# Redesigning a minibinder for segregation and condensation protein B

The target was segregation and condensation protein B from Lactobacillaceae.

Target sequence: MYQAEIMALLFVAGDQGIAENDLANLLSIDKSAIRQNLEQLEIKLSHDKASGLKLVRFKDTFKLVTKSEYAEVLTRYFKSGLGTKLSQAALEVLSIVAYKQPITRIEVDDIRGVQSSGSVNTLVARKLIKEHGKKDVPGHPNLYVVTDYFYDYFGIKDIDELPKIEEFSTPEGNIDLFNDPNSNNDQDQAAE

Starting binder: ELTVRQQFLLALGRNALLIEIISDGSGSDGERRRRRREARRIQREVISYLNELYEEIIREIFRF

Structure prediction before any mutation:
């Protein structure tokens, strides 16, 4: 009776899935009713040859996932680079925005020494960054931040859970990030 | 033990620091050239690693 609504909810929830209790509350039905509907939906999707999706349970969380028999076509999609790969420029911009947000494109350009408009547009299209107000300076340029999707995607709650830049450098000591134990480079030579 | 997602975030932070080192104008010309050359070398490796991790994260989302 509620299978279509459950599918719609799980589709929107995506990789997160939805807990059994939350499904019951959203649909205003009791635990036995939601359990019956989930069992019926699992069987229906499992037997439907036209469905590329199946219902899975991890603990009390339910998700729609792809069936294993389509792994080859999905692998071809991911290996094709269709919409999945980020350029070096886009990853540079993402690094800067993640650690310097809120920040304008012009400030990103200044840090990178090159224009970043294409990479900013790519990251916005991928929903990794978004506009978040305007800077109170002449021209009122847009400010950029990472999205809630970014935080959910990488499994953190907010910016405070990002690794802190202090862990990679010392302001005074100039810890050399290039002194990898596996590197035999003699970069400490005096330059002419 | 670090997950793929945690490894991605750490690499992202390392990339941010490398970009600051590359853009740093302090020191003599020789010091800047050495610093930039080495930082760019490492950055190319970090960028390649970031893309490998990103692809793996995307595959995990679709392959439970």
């Amino acid at each position: 009776m509620y299978q279509a609504e459950i599918m719609a909810l799980l589709f929107v929830a995506g990789d997160q899935g939805i807990a059994e209790n939350d499904l019951a509350n959203l649909l205003s039905i009791d635990k036995s009713a939601i359990r019956q509907n989930l069992e019926q939906l699992e069987i229906k999707l499992s037997h439907d040859k036209a469905s590329g999706l199946k219902l899975v349970r991890f603990k009390d969380t339910f998700k729609l996932v792809t069936k294993s028999e389509y792994a080859e076509v999905l692998t071809r999609y991911f290996k094709s680079g269709l919409g999945t790969k980020l350029s070096q420029a886009a990853l540079e911009v993402l690094s800067i925005v993640a650690y310097k947000q809120p920040i304008t494109r012009i400030e990103v350009d200044d840090i990178r020494g090159v224009q970043s408009s294409g990479s900013v547009n790519t990251l916005v299209a991928r929903k990794l960054i978004k506009e978040h107000g305007k800077k109170d300076v002449p021209g009122h340029p847009n400010l950029y931040v990472v999205t809630d999707y970014f935080y959910d995607y990488f499994g953190i709650k907010d910016i405070d859970e990002l690794p802190k830049i202090e862990e990679f450098s010392t302001p005074e000591g100039n810890i050399d990030l290039f002194n990898d134990p596996n590197s035999n480079n003699d970069q400490d030579q005096a330059a002419e | 033990e670090l997950t793929v997602r945690q490894q991605f975030l750490l690499a992202l932070g390392r990339n941010a620091l490398l970009i600051e080192i590359i853009s740093d104008g302090s020191g003599s010309d020789g010091e800047r050239r050495r610093r930039r050359r080495e930082a760019r070398r490492i950055q190319r490796e970090v960028i390649s690693y970031l893309n490998e991790l990103y692809e793996e994260i995307i595959r995990e989302i679709f392959r439970f």

All structures and binding outcomes here came from computed models, and none was measured.

## 1. p.Ala39Glu

This change was expected to hurt badly. Ala39, in the binder's second helix, had no steady contact with the target, yet with glutamate there the binder could not be placed reliably. The contacts did not explain why. The starting design remained the baseline.

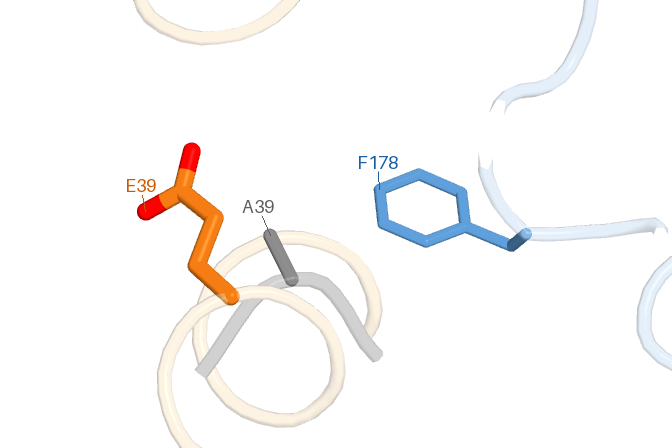
p.Ala39Glu laid onto the earlier pose near Phe178, with the old side chain gray, the new one orange and the target blue. In every panel, a dashed line is a polar contact in that particular model; only those that persist from model to model count as bonds in the text.

## 2. p.Leu9Pro + p.Ile58Trp

Together, these changes were expected to make little difference. In the first helix, Leu9 had nestled against the target's Phe150, Phe154, Ile156 and Pro163. Proline kept only Ile156 and made a backbone hydrogen bond to Tyr99. In the second helix, Trp58 still met the target's Phe78 but traded Tyr153 for Thr84.

New contacts elsewhere, including a hydrogen bond from binder Tyr54 to target Arg126, may have offset the losses. Neither change was kept.

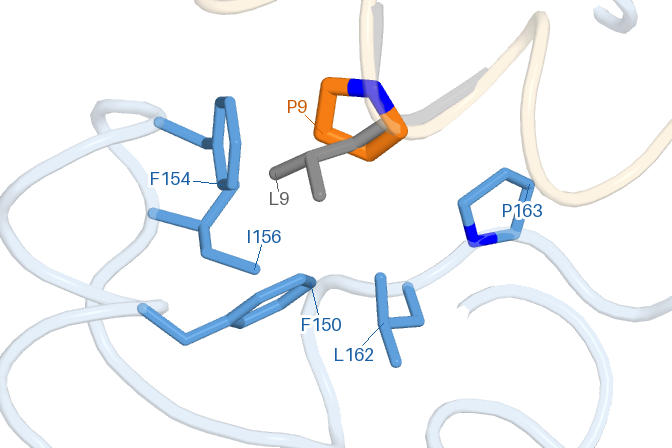
p.Leu9Pro with the target's Phe150, Phe154, Ile156, Leu162 and Pro163.

## 3. p.Arg34Gln

No real effect was expected from this change. Neither arginine nor glutamine at this second-helix position engaged the target steadily, so the positive charge probably contributed little. The baseline stood.

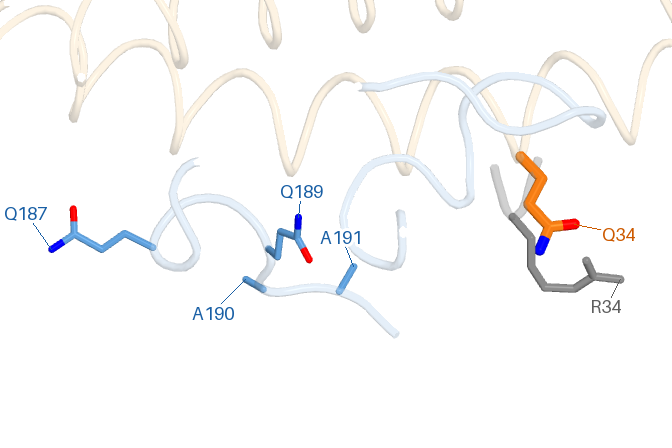
p.Arg34Gln with the target's Gln187, Gln189, Ala190 and Ala191.

## 4. p.Leu17Phe

Phenylalanine was expected to help. From the first helix, Leu17 had only grazed the target's Ile165, Phe168 and Ser169, whereas Phe17 packed against them. Binder Glu20 also gained contact with Ile165. The larger ring seemed to fill space that leucine had left open, and this variant became the baseline.

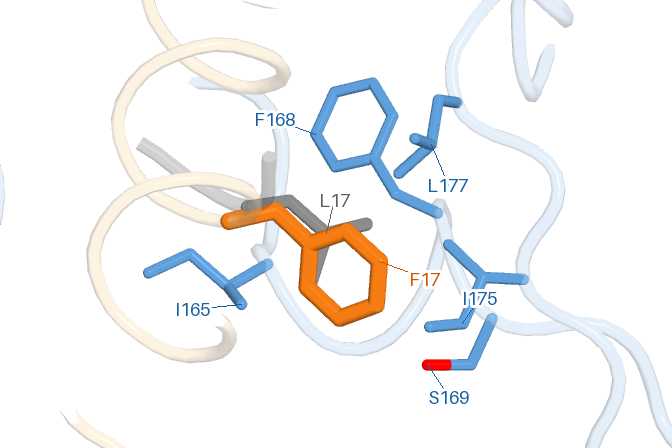
p.Leu17Phe with the target's Ile165, Phe168, Ser169, Ile175 and Leu177.

## 5. p.Asn15Leu

This first-helix change was expected to hurt. Asn15 had formed hydrogen bonds with the target's Ser95 and the backbone of its Leu91. Leucine rested against Leu91, Glu92 and Ser95, but its side chain could not make those bonds. Binder Arg40 also lost a salt bridge to target Glu92. Nonpolar packing was apparently a poor exchange for the polar contacts, and Asn15 stayed.

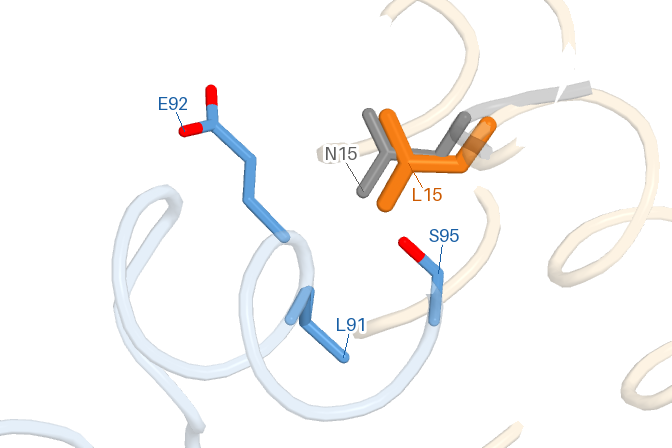
p.Asn15Leu with the target's Leu91, Glu92 and Ser95.

## 6. p.Leu50Val

Modest as it looked, this change was expected to hurt considerably. Leu50, on the second helix, had leaned on the target's Leu91, and the valine variant yielded no dependable model of the complex. Valine is shorter and less suited to helices, so it may have failed to maintain that hydrophobic contact. Leucine was retained.

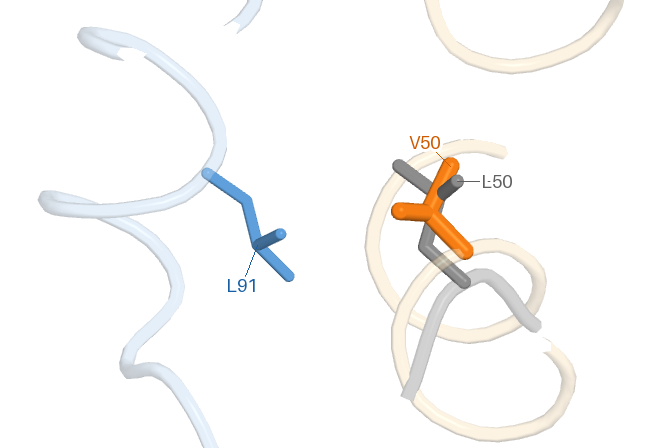
p.Leu50Val with the target's Leu91.

## 7. p.Gln43Lys

Lysine was expected to hurt a great deal. Gln43, in the second helix, had hydrogen-bonded to the target's Gln88 and Glu92, and without it the binding position became uncertain. A positive charge beside Glu92 might look attractive, but glutamine's amide can both donate and accept hydrogen bonds, which perhaps suited the site better. The change was dropped.

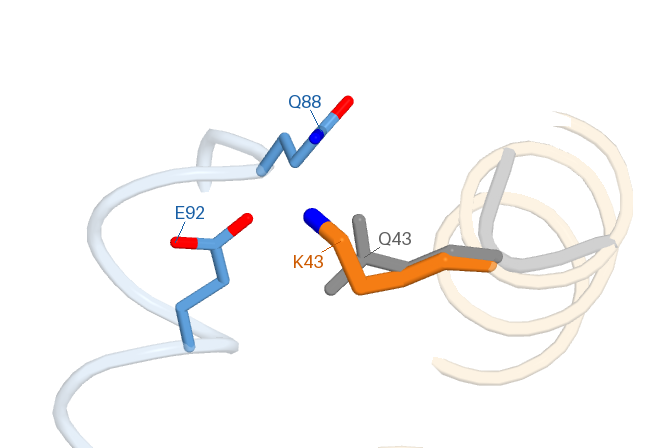
p.Gln43Lys laid onto the earlier pose, with the target's Gln88 and Glu92.

## 8. p.Leu18Trp

This variant was expected to hurt. In the baseline, Leu18 of the first helix made no consistent target contact, and with tryptophan the prediction gave no trustworthy arrangement of the two proteins. Crowding by the bulky ring was possible, though the contacts offered no explanation. The baseline was unchanged.

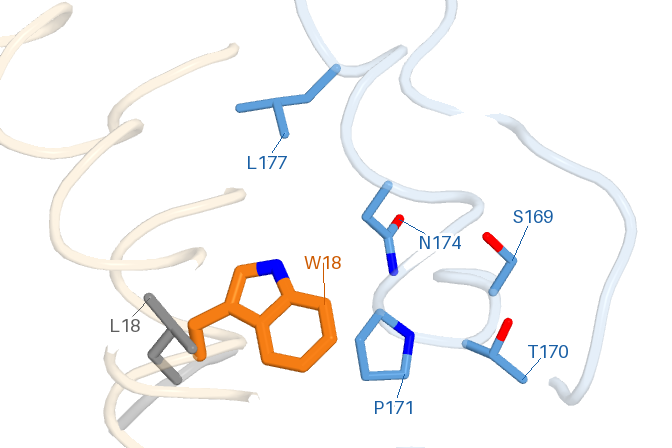
p.Leu18Trp with the target's Ser169, Thr170, Pro171, Asn174 and Leu177.

## 9. p.Gln43Phe

Phenylalanine here was expected to hurt. Its ring lay against the target's Glu92 and Ile96 but gave up the hydrogen bonds to Gln88 and Glu92. The binder shifted, gaining some contacts while losing others, such as that of its Leu12 with target Leu94. Together with the lysine result, this suggested that the site favored glutamine's particular hydrogen bonding, and Gln43 stayed.

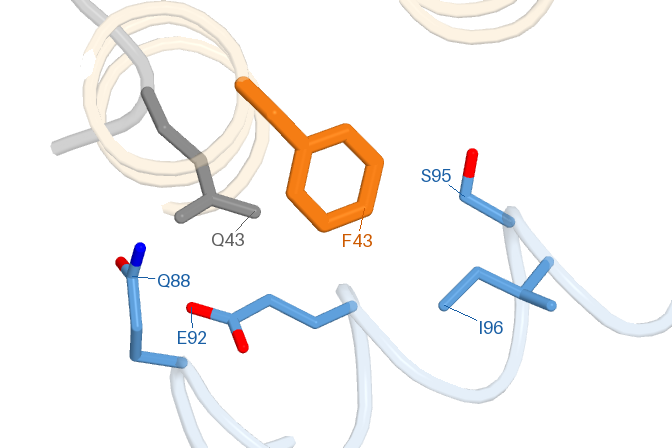
p.Gln43Phe with the target's Gln88, Glu92, Ser95 and Ile96.

## 10. p.Arg14Tyr

This change was expected to help. Arg14, on the first helix, had lain against the target's Phe168 and Leu177. Tyrosine kept Phe168 and added a hydrogen bond to the backbone of Ser169. The binder also moved, and the backbone of its Leu12 hydrogen-bonded to target Ser95. A ring with a polar tip plausibly suited a loop offering both hydrophobic surface and exposed backbone. Tyr14 joined Phe17 in the baseline.

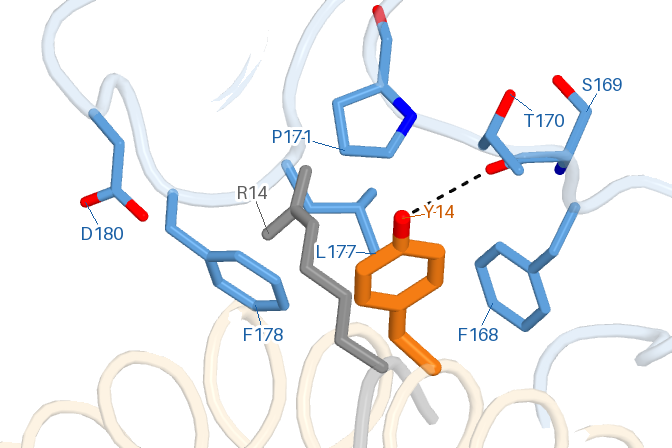
p.Arg14Tyr with the target's Phe168, Ser169, Thr170, Pro171, Leu177, Phe178 and Asp180.

## 11. p.Tyr49Phe

The expected effect was neutral. Neither ring at this second-helix position held a steady contact with the target, so the tyrosine hydroxyl appeared dispensable. The change was not carried forward.

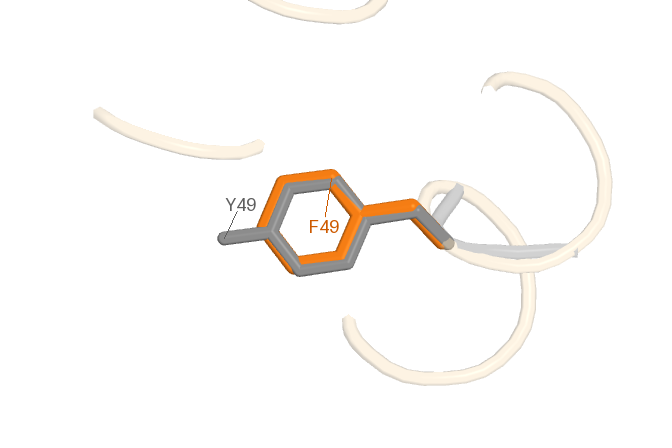
p.Tyr49Phe, with the old binder laid onto the new pose and no target residue close enough to draw.

## 12. p.Phe64Trp

Tryptophan was expected neither to help nor to hurt. Phe64, in the loop ending the binder, had only brushed the target's Thr66 and Ser68. The binder shifted, but the larger ring found no lasting partner, which probably explained why extra bulk brought nothing. The baseline held.

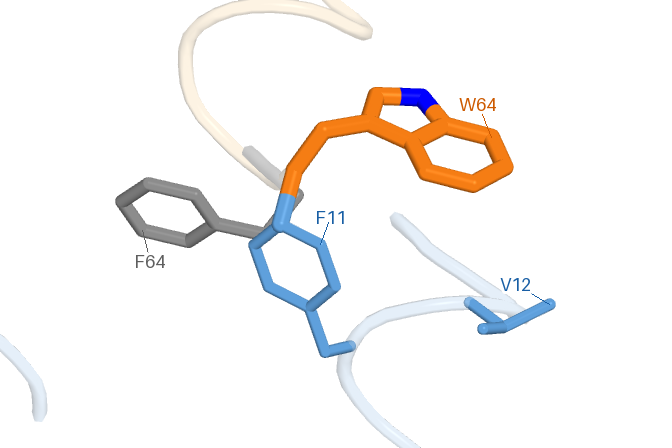
p.Phe64Trp, with the old binder laid onto the new pose, and the target's Phe11 and Val12.

## 13. p.Ile47Leu

This swap of isomers was expected to hurt. Ile47, in the second helix, had packed against the target's Gln88 and Leu91, and leucine kept both while adding Glu92. The first helix gained some contacts, but its Leu9, Ala16 and Ile19 lost their packing with target Phe150, Ser95 and Glu92, respectively. The different branching may have disturbed the wider fit. Isoleucine remained.

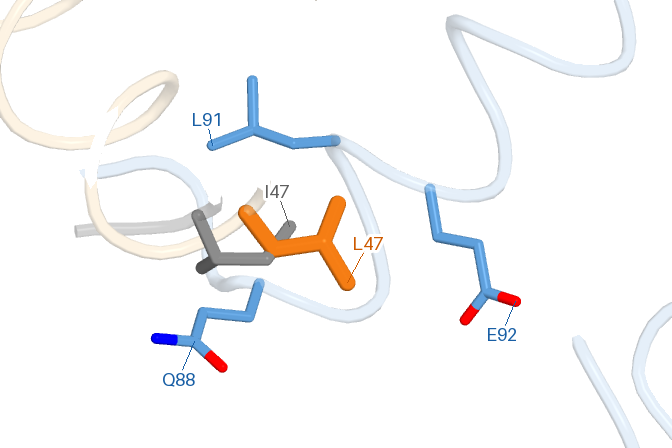
p.Ile47Leu with the target's Gln88, Leu91 and Glu92.

## 14. p.Ala16Phe

This large increase in size was expected to help. From the first helix, Ala16 had touched the target's Ser95 and Tyr99, and phenylalanine extended that reach to Ile96, Lys100 and Ile165. The binder shifted, and its Glu20 lost both a salt bridge to Lys100 and contact with Ile165. Filling this largely hydrophobic patch apparently outweighed those losses, and Phe16 entered the baseline.

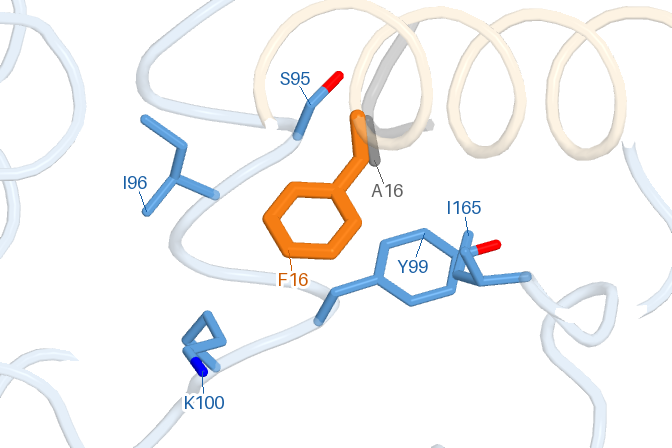
p.Ala16Phe with the target's Ser95, Ile96, Tyr99, Lys100 and Ile165.

## 15. p.Tyr49Phe + p.Leu50Arg

The pair was expected to hurt severely. In the baseline, Tyr49 skimmed the target's Phe178 and Leu50 sat against its Leu91, but the variant had no reliable bound position. Since p.Tyr49Phe alone had been neutral on an earlier baseline, arginine was the likelier cause. As with valine, losing leucine's hydrophobic fit could account for the result. Both changes were discarded.

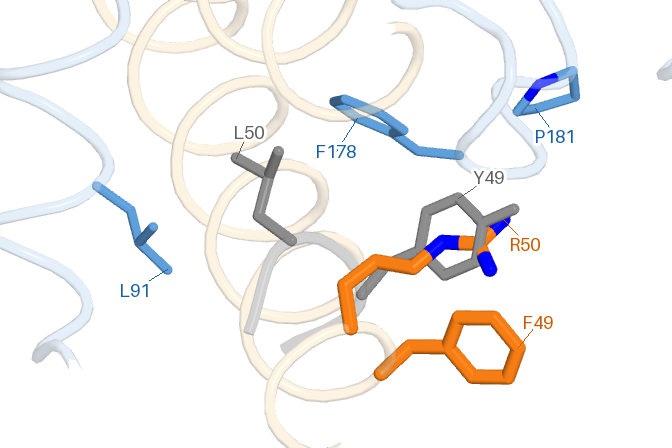
p.Tyr49Phe + p.Leu50Arg with the target's Leu91, Phe178 and Pro181.

## 16. p.Tyr49Arg + p.Phe64Ile

These changes together were expected to help. Arg49 packed against the target's Phe178, which tyrosine had scarcely reached. Ile64 settled against the target's Leu74 and Phe78, whereas Phe64 had lacked a steady partner. Binder Tyr54 also gained contact with target Phe154.

Arginine's long side chain can lie along an aromatic ring, and compact isoleucine may have fitted the hydrophobic patch better. Neither change was tested alone, so the credit could not be divided. Both were kept.

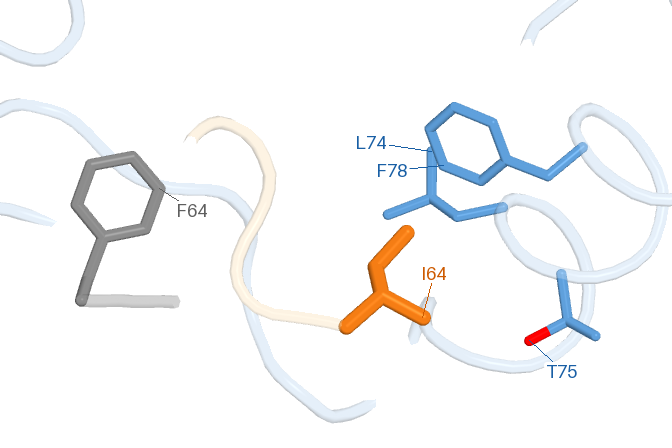
p.Phe64Ile, with the old binder laid onto the new pose, and the target's Leu74, Thr75 and Phe78.

## The best design

The best design carried p.Arg14Tyr + p.Ala16Phe + p.Leu17Phe + p.Tyr49Arg + p.Phe64Ile. It had a confidently modelled interface and was predicted to bind far better than the starting design.

Final binder: ELTVRQQFLLALGYNFFLIEIISDGSGSDGERRRRRREARRIQREVISRLNELYEEIIREIFRI

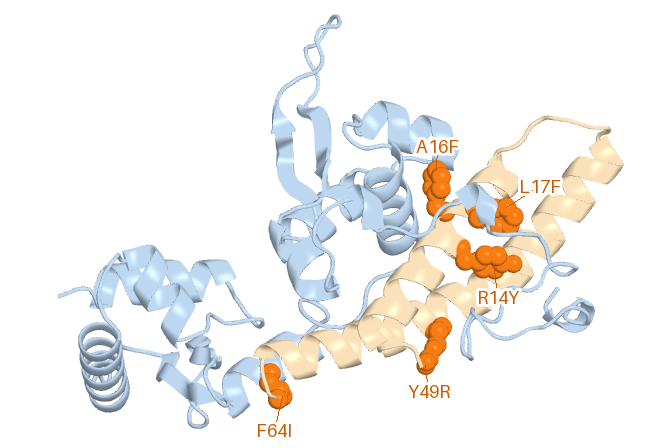
The final complex, with the target pale blue, the binder pale orange and side chains that differ from the start as orange spheres.

## What this target wants

The predictions favored aromatic side chains on the binder's first helix: Tyr14 and Phe17 against the target's loop around Phe168, and Phe16 against the patch around Tyr99. Binder Phe8, Leu9, Leu10 and Leu12 supplied further hydrophobic packing, while Tyr54, Ile57, Ile58, Ile61 and Phe62 covered the target's surface around Phe78, Tyr153 and Phe154. Arg49 and Ile64 were favored as a pair.

Along the target's helix from Gln88 to Ser95, the models preferred the original residues. Binder Asn15 and Gln43 provided amides for hydrogen bonding, and Ile47 and Leu50 provided closely fitting aliphatic side chains beside target Leu91.

The predictions argued against replacing those amides with hydrophobic groups, putting lysine at binder position 43, reshaping Ile47, or shortening or charging Leu50. Glutamate at 39 and tryptophan at 18 were also disfavored, so a position without steady contacts was not necessarily free to change.